# Mutations at the interface between an antibody Fv and a Kangiella DUF1508 protein

A histidine on a helix of the target, a DUF1508 domain-containing protein from Kangiella, sits amid a site built from helical, strand and loop residues. All structures and outcomes reported here are computational predictions, and none comes from an assay.

Target sequence: MSKFSVIAGSFPTGAGRFTIRNFTLPGDDNHYLCETVSAQQIDLISNRQSHYQPILEAEANAEALPKLSDKNQAIFLARLKDGRSFVAASDHATFHKILKALEQQTDVALEISSSAA

Starting Fv: VH: DVQLQESGPSLVKPSQTLSLTCSVTGDSRPRRSRSWIRKFPGNRLEYMGYVLGSSFTVYNPSLKSRISITRDTSKNQYYLDLNSVTTEDTATYYCANNEGEYWGQGTLVTVSA VL: DIVLTQSPATLSVTPGNSVSLSCRASQSVGTNIHWYQQKSHESPRLLIKAASERLSGIPSRFSGSGSGTDFTLSINSVETEDFGMYFCQQDKSNPLTFGGGTKLEIK

Computed backbone of the complex, before any changes:
Amino acid sequence: MSKFSVIAGSFPTGAGRFTIRNFTLPGDDNHYLCETVSAQQIDLISNRQSHYQPILEAEANAEALPKLSDKNQAIFLARLKDGRSFVAASDHATFHKILKALEQQTDVALEISSSAA
Amino acid sequence: DVQLQESGPSLVKPSQTLSLTCSVTGDSRPRRSRSWIRKFPGNRLEYMGYVLGSSFTVYNPSLKSRISITRDTSKNQYYLDLNSVTTEDTATYYCANNEGEYWGQGTLVTVSA
Amino acid sequence: DIVLTQSPATLSVTPGNSVSLSCRASQSVGTNIHWYQQKSHESPRLLIKAASERLSGIPSRFSGSGSGTDFTLSINSVETEDFGMYFCQQDKSNPLTFGGGTKLEIK
């Protein structure tokens, strides 16, 4: 089961899923459906704290901070080609599935550091 | 082989904009992160900022109001603009690629009246 | 800003002897420390990434260790081509920062 939690960015916070090559982002409370973003729409994935730090600093959500301290989770930034972005947490297995799905795409930047794990 | 080359003026007057170009050859992934670093007289290095993916930038806060880093992936080039320079901006400017594994030769820019 | 303090500022060594260069961070950077060598009139050269990962093509006499705030670059049996400046750099938090450097020189 490939689940992630959106903790900051251009999308509502909440539970998301990664299935095959699609990110299903959480919907909001105001009658919007969950949005699905394909791997083809991804501009950048990064697990480096220096890369997602500006997004977290722009979003003053105190409830998201406890997830950032969980060493059993991968924290990552995803940025779409349309300029929207999100910061998410997942288990490491899910994060590796996401990276595997994107590794053949030459139009995406994968900025991955093993020391961030 | 990946190669980086800085180009631009070697002399800039105070209050003007310093503009540099980094040309990259031999890199099959043009969206990889691209950085500008400078070395002041006295061997002090400063990480100025970088661009990720197509247009996501991160700047050193000390330069935030003056710095712009952009890229043109079709030309495999990226650029530094530093506005309102002073003599304190005299340094050797380097472009770098991919976690610091590849660097240009560096270009000395002198800011002088 | 995370300040990286390198010591000593200058280290004089006879070729064949071993040395250790220190980098201390003002706050924890985990293993997000990278070591560079810079010789006169050359660009920096990455030696060690992530505190201990030696890059391909870097001689095995170079090694890195540490985590958190205290980091060491060790050079076993220094060779004449090793003389120059050594910098540590952190990429844990923005702004990314370098240490002030250690000059390794012939004794």

Numbering is sequential along each chain. Binder residues are marked VH or VL, and the others belong to the target.

The histidine, H51, packs against VH Y50 and VH L52. Nearby, VH F56 rests on L44, I55, L77 and R79, while CDR-L3 hydrogen-bonds along Q49, S50 and Q53. VH R31 forms a salt bridge with D43, and VH E99 and VL D91 both pair with R48. Each mutant is compared with the incumbent, the best design so far.

## VL K92S

Mutant VL K92S shows no change in predicted affinity. The CDR-L3 lysine packs on Q49, hydrogen-bonds to it and makes a backbone bond with S50. Serine bonds to Q49 through both side chain and backbone, which may offset its other losses, along with those of VL N32 at S115 and VL N94 at S50. The starting design remains the incumbent.

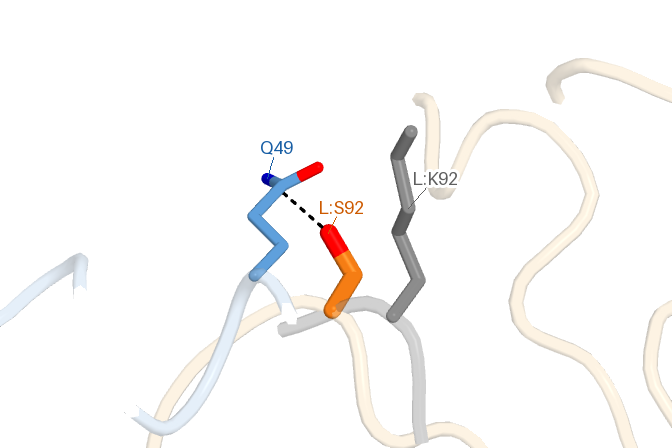
VL K92S beside target Q49, with the old side chain gray, the new one orange and target residues blue. Each close-up shows one of several predicted models, with close polar atoms joined by dashes; the text counts only contacts that most of the models share.

## VH L52Y and VH S55N

For binding to the target, VH L52Y with VH S55N is predicted to be highly detrimental. In CDR-H2, the leucine packs on H51 and the serine only grazes D43 and R79. The mutant cannot be placed reliably on the target, so its contacts are unknown. Neither mutation can be singled out, and both are dropped.

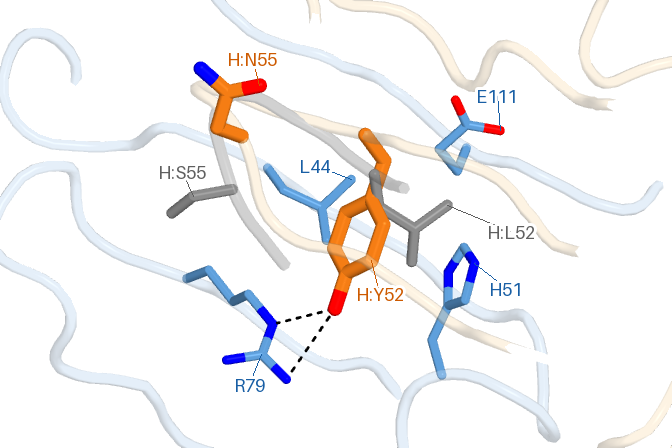
VH L52Y and VH S55N with target L44, H51, R79 and E111.

## VH S33A and VH L52Y

The predicted effect of VH S33A with VH L52Y is much weaker binding. VH S33 in CDR-H1 bonds to E111 through its backbone and its hydroxyl, and alanine lacks the hydroxyl. Again no dependable complex emerges, and the pair is rejected. The shared tyrosine is a suspect, though it is not isolated here.

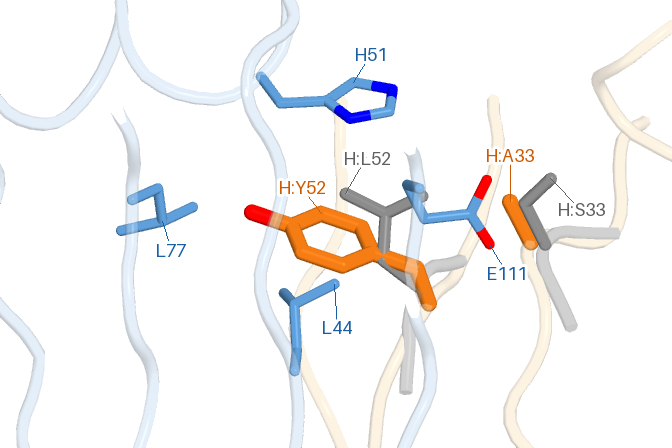
VH S33A and VH L52Y laid onto the earlier design's pose, with target L44, H51, L77 and E111.

## VH F56Y

When VH F56Y enters the binder, predicted affinity rises. Tyrosine preserves the phenylalanine's packing on L44, I55, L77 and R79 and adds a hydrogen bond to the backbone of H51. The gain plausibly comes from a ring that still suits this largely nonpolar patch and now carries a hydroxyl within reach of a polar partner. This mutant becomes the incumbent.

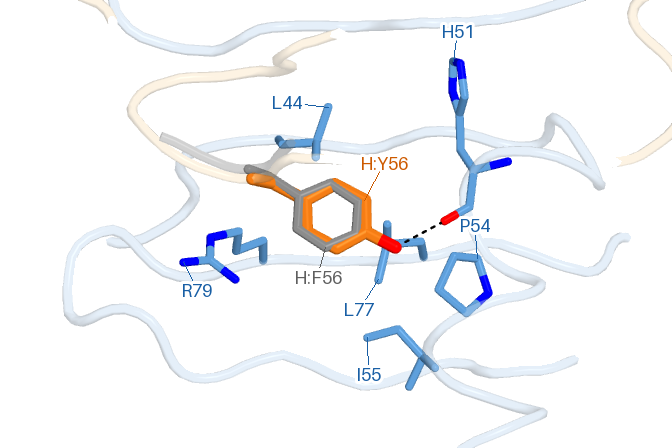
VH F56Y among target L44, H51, P54, I55, L77 and R79.

## VH R32L and VL D91S

Carrying VH R32L and VL D91S, the modelled complex appears far less stable than the incumbent. The CDR-H1 arginine only brushes E111, whereas leucine packs on A109. The CDR-L3 aspartate, in marginal contact with R48 and S50 in this incumbent, gives way to a serine whose backbone bonds to S50. These new contacts do not explain the loss, although removing a negative charge near R48 may contribute. Neither mutation is kept.

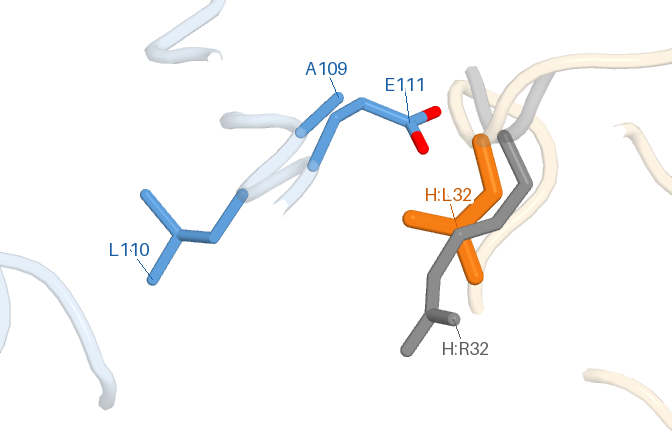
VH R32L near target A109, L110 and E111.

## VH Y56W

Mutant VH Y56W shows a large loss in predicted affinity. Tryptophan still packs on L44, L77 and R79, but loses I55 and the bond to the H51 backbone. VH S55 loses a bond to R79 and VL N94 loses contacts with S50 and Q53, while VH R29 gains contacts with V108 and L110, and VL E53 with S114. Such scattered changes suggest that the larger ring shifts the whole Fv. Tyrosine stays.

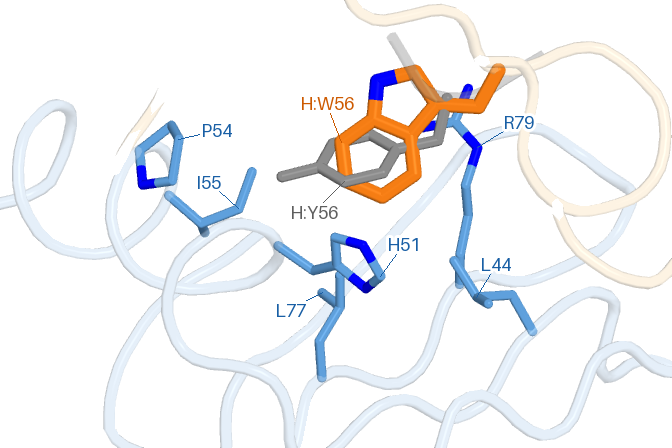
VH Y56W among target L44, H51, P54, I55, L77 and R79.

## VH S54R

For binding to the target, VH S54R is predicted to be neutral. The CDR-H2 serine bonds to D43 through backbone and side chain. Arginine keeps the backbone bond, forms a salt bridge with D43 and packs on D43 and K81, while VL K92 regains its backbone bond with S50. Repulsion from the nearby positive charge of K81 may cancel these gains. The serine is retained.

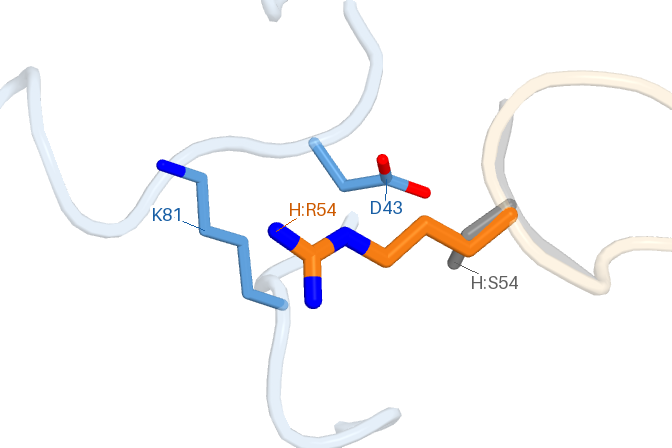
VH S54R with target D43 and K81.

## VH L52Y

The expected effect of VH L52Y alone is that binding becomes much weaker. Leucine packs on L44 and H51 in the incumbent, and with tyrosine no credible arrangement of the complex is found. This mutation could therefore account for both earlier losses that include it. The space probably fits a branched aliphatic side chain but not a long, rigid ring, and leucine stays.

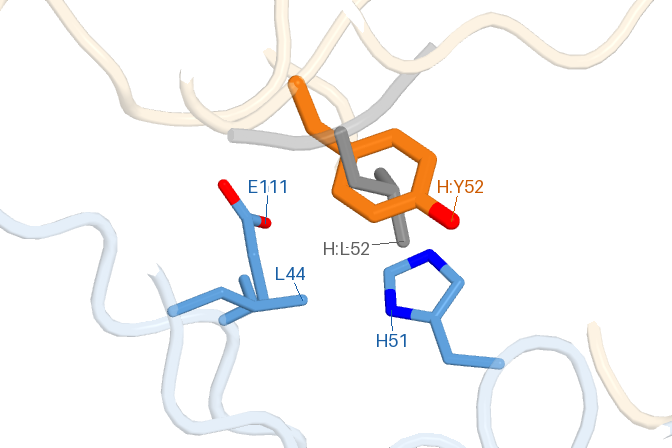
VH L52Y with target L44, H51 and E111.

## VL K92S in the VH Y56 background

When VL K92S is put into the current incumbent, predicted affinity holds. The lysine's packing on Q49 is exchanged for a backbone hydrogen bond to it, and bonds appear from the VL D91 backbone to S50 and from VL S93 to Q53. The positive charge thus seems dispensable in both backgrounds, but serine offers no advantage and is not adopted.

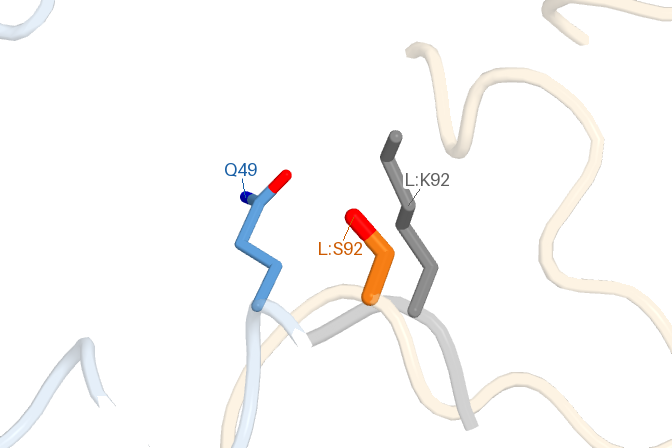
VL K92S beside target Q49.

## VL N94D

Carrying VL N94D, the complex is predicted to be far less stable than the incumbent, and its geometry is uncertain. The CDR-L3 asparagine packs on S50 and bonds to its backbone, while its own backbone bonds to Q53. Aspartate is similar in size but cannot donate a side-chain hydrogen bond, and would probably set a negative charge against a backbone carbonyl. It is discarded.

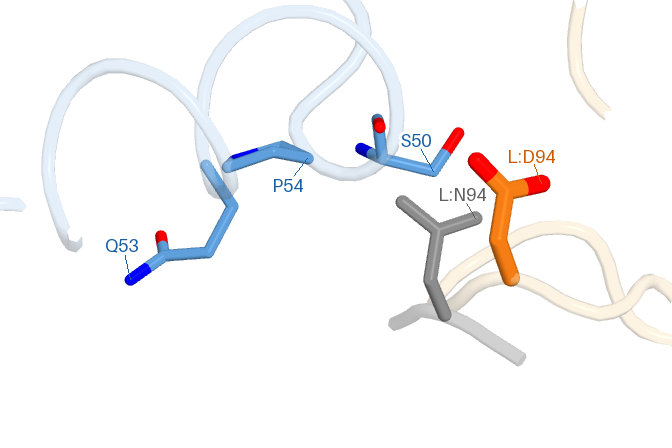
VL N94D with target S50, Q53 and P54.

## VH S33Y and VL N94Q

The mutant combining VH S33Y and VL N94Q shows a steep loss in predicted affinity, with no reliable binding mode. Tyrosine adds bulk where the VH S33 backbone bonds to E111. Glutamine keeps the amide that VL N94 presents to S50 but extends it by a methylene. Either could disturb a close fit, and both are dropped.

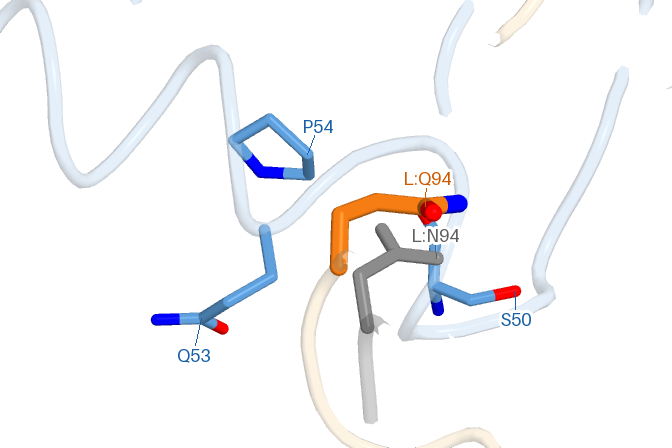
VL N94Q with target S50, Q53 and P54.

## VL T31L

For binding to the target, VL T31L is expected to be neutral. Threonine and leucine alike make only glancing contact with S115. This CDR-L1 position lies at the rim of the interface, where extra nonpolar surface apparently finds little to cover. The incumbent stands.

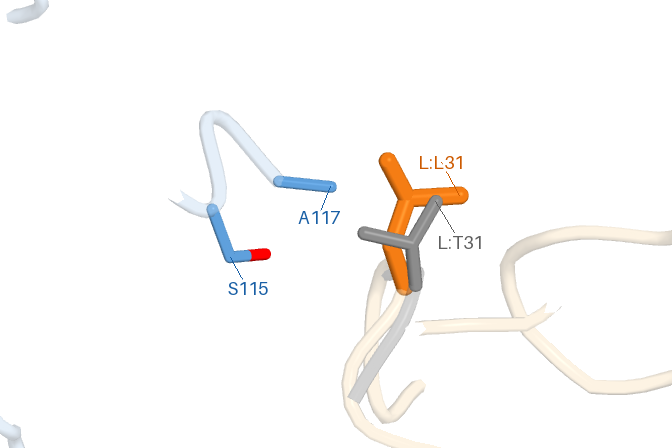
VL T31L near target S115 and A117.

## VH Y50Q and VL D91R

The predicted effect of VH Y50Q with VL D91R is far weaker binding, and the mutant has no well-defined position on the target. Glutamine removes a ring that packs on H51 and a hydroxyl that bonds to the S50 backbone. Arginine reverses the charge of an aspartate lying loosely beside R48, inviting repulsion. The two effects cannot be separated, and neither mutation is retained.

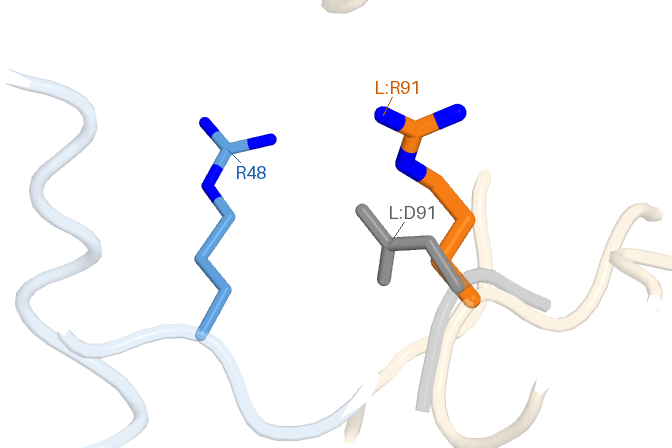
VL D91R laid onto the earlier design's pose, beside target R48.

## VH R32G and VH V58I

When VH R32G and VH V58I enter together, predicted affinity rises. Glycine, like the arginine before it, hardly contacts E111. In CDR-H2, valine only skims P54, whereas isoleucine, one carbon larger, packs on both H51 and P54. VL D91 and VL K92 gain backbone bonds with S50, while VH N98 loses a bond to H51. Fuller packing is a plausible cause, but neither mutation is tested alone. Both pass into the new incumbent.

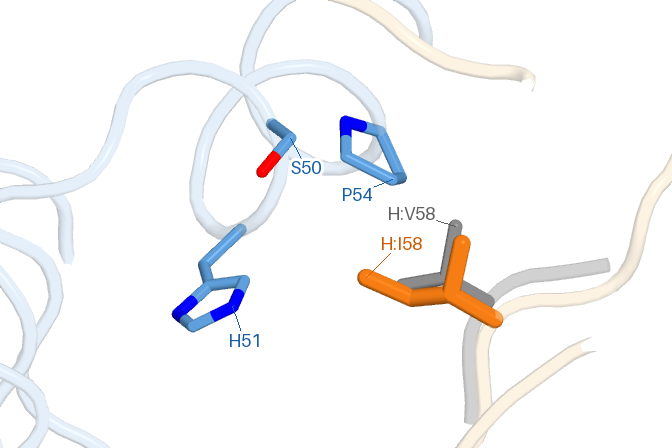
VH V58I with target S50, H51 and P54.

## VL N32D

Carrying VL N32D, the modelled complex appears as stable as the incumbent. The CDR-L1 asparagine bonds to S115, whereas aspartate makes no persistent contact. That bond, to a loop near the end of the target sequence, seems to contribute little. Asparagine stays.

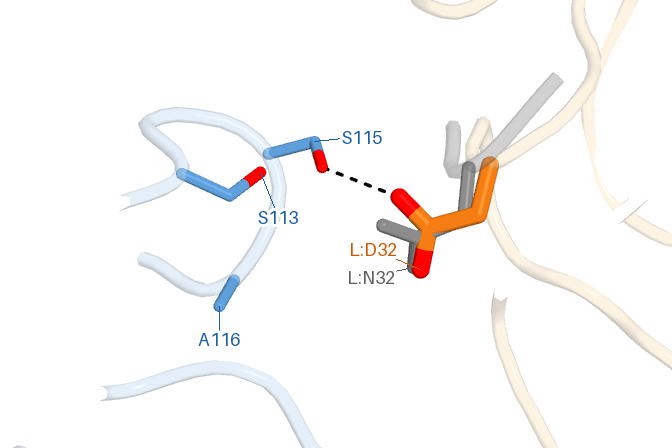
VL N32D near target S113, S115 and A116.

## VH Y56R

Mutant VH Y56R shows a large loss in predicted affinity and yields no trustworthy complex. In the incumbent, tyrosine packs on L44, L77 and R79 and bonds to the H51 backbone. Arginine gives up the ring and would bring a positive charge to two leucines and another arginine, probably a poor match. It is rejected.

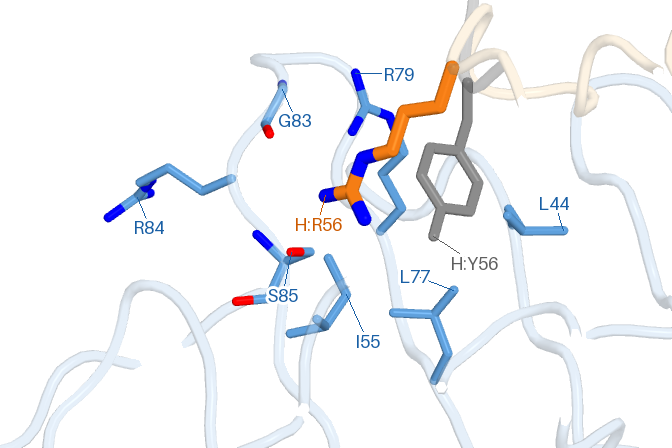
VH Y56R laid onto the earlier design's pose, with target L44, I55, L77 and R79.

## VL S93T

For binding to the target, VL S93T is computed to be neutral. Serine and threonine both hydrogen-bond to Q49 from CDR-L3, and the added methyl group appears neither to help nor to interfere. The incumbent is unchanged.

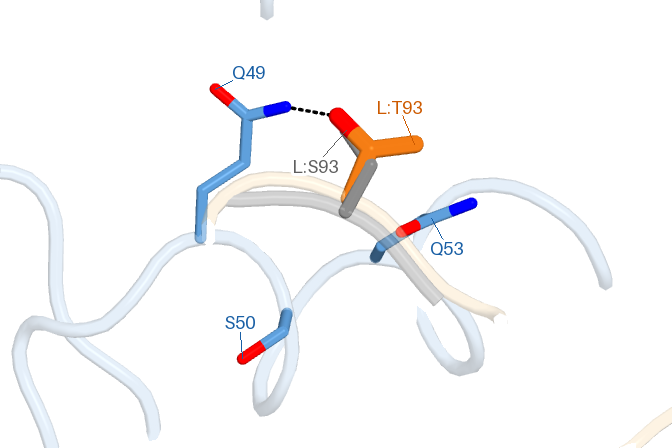
VL S93T with target Q49, S50 and Q53.

## VH G32I

The expected effect of VH G32I is that binding becomes neither stronger nor weaker. Glycine lies at the fringe of E111, and isoleucine has no lasting target contact. VH R31 gains packing on V108 and A109, while VH S33 loses its backbone bond to E111. Tolerance of isoleucine hints that VL D91S, more than VH R32L, caused the loss in that earlier pair, although the backgrounds differ. Glycine is kept.

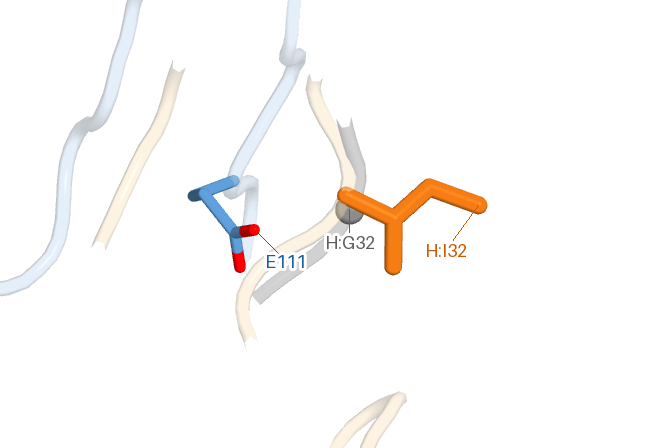
VH G32I near target E111.

## The final design

The best design carries VH R32G, VH F56Y and VH V58I, with VL unchanged. Its predicted binding is much stronger than that of the starting Fv, and its interface is modelled with confidence.

Final Fv: VH: DVQLQESGPSLVKPSQTLSLTCSVTGDSRPRGSRSWIRKFPGNRLEYMGYVLGSSYTIYNPSLKSRISITRDTSKNQYYLDLNSVTTEDTATYYCANNEGEYWGQGTLVTVSA VL: DIVLTQSPATLSVTPGNSVSLSCRASQSVGTNIHWYQQKSHESPRLLIKAASERLSGIPSRFSGSGSGTDFTLSINSVETEDFGMYFCQQDKSNPLTFGGGTKLEIK

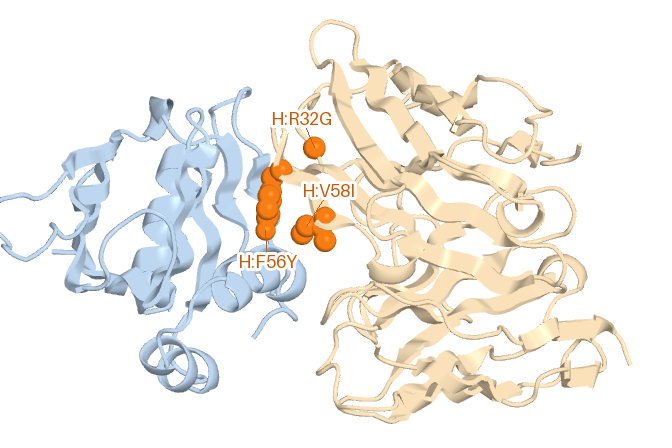
The final complex, with the target pale blue, the binder pale orange and side chains that differ from the start as orange spheres.

## What the target wants from a binder

The predictions favor closely sized CDR-H2 side chains around H51. VH 56 does best with tyrosine, which covers L44, L77 and R79 and reaches the H51 backbone. VH 52 suits leucine, and the best design completes the packing with VH Y50 and VH I58, although neither is assessed in isolation.

Along Q49 to Q53, the predictions favor CDR-L3 hydrogen bonds, particularly from asparagine at VL 94. The best design also keeps VH E99 and VL D91 against R48, VH R31 and VH S54 against D43, and the VH S33 backbone against E111. VH 32, VH 54 and VL 31, 32, 92 and 93 each tolerate a substitution without predicted gain.

The clearest changes to avoid are tyrosine at VH 52, tryptophan or arginine at VH 56, and aspartate at VL 94. Replacing VH S33, VH Y50 or VL D91 also looks risky, though that evidence comes only from double mutants.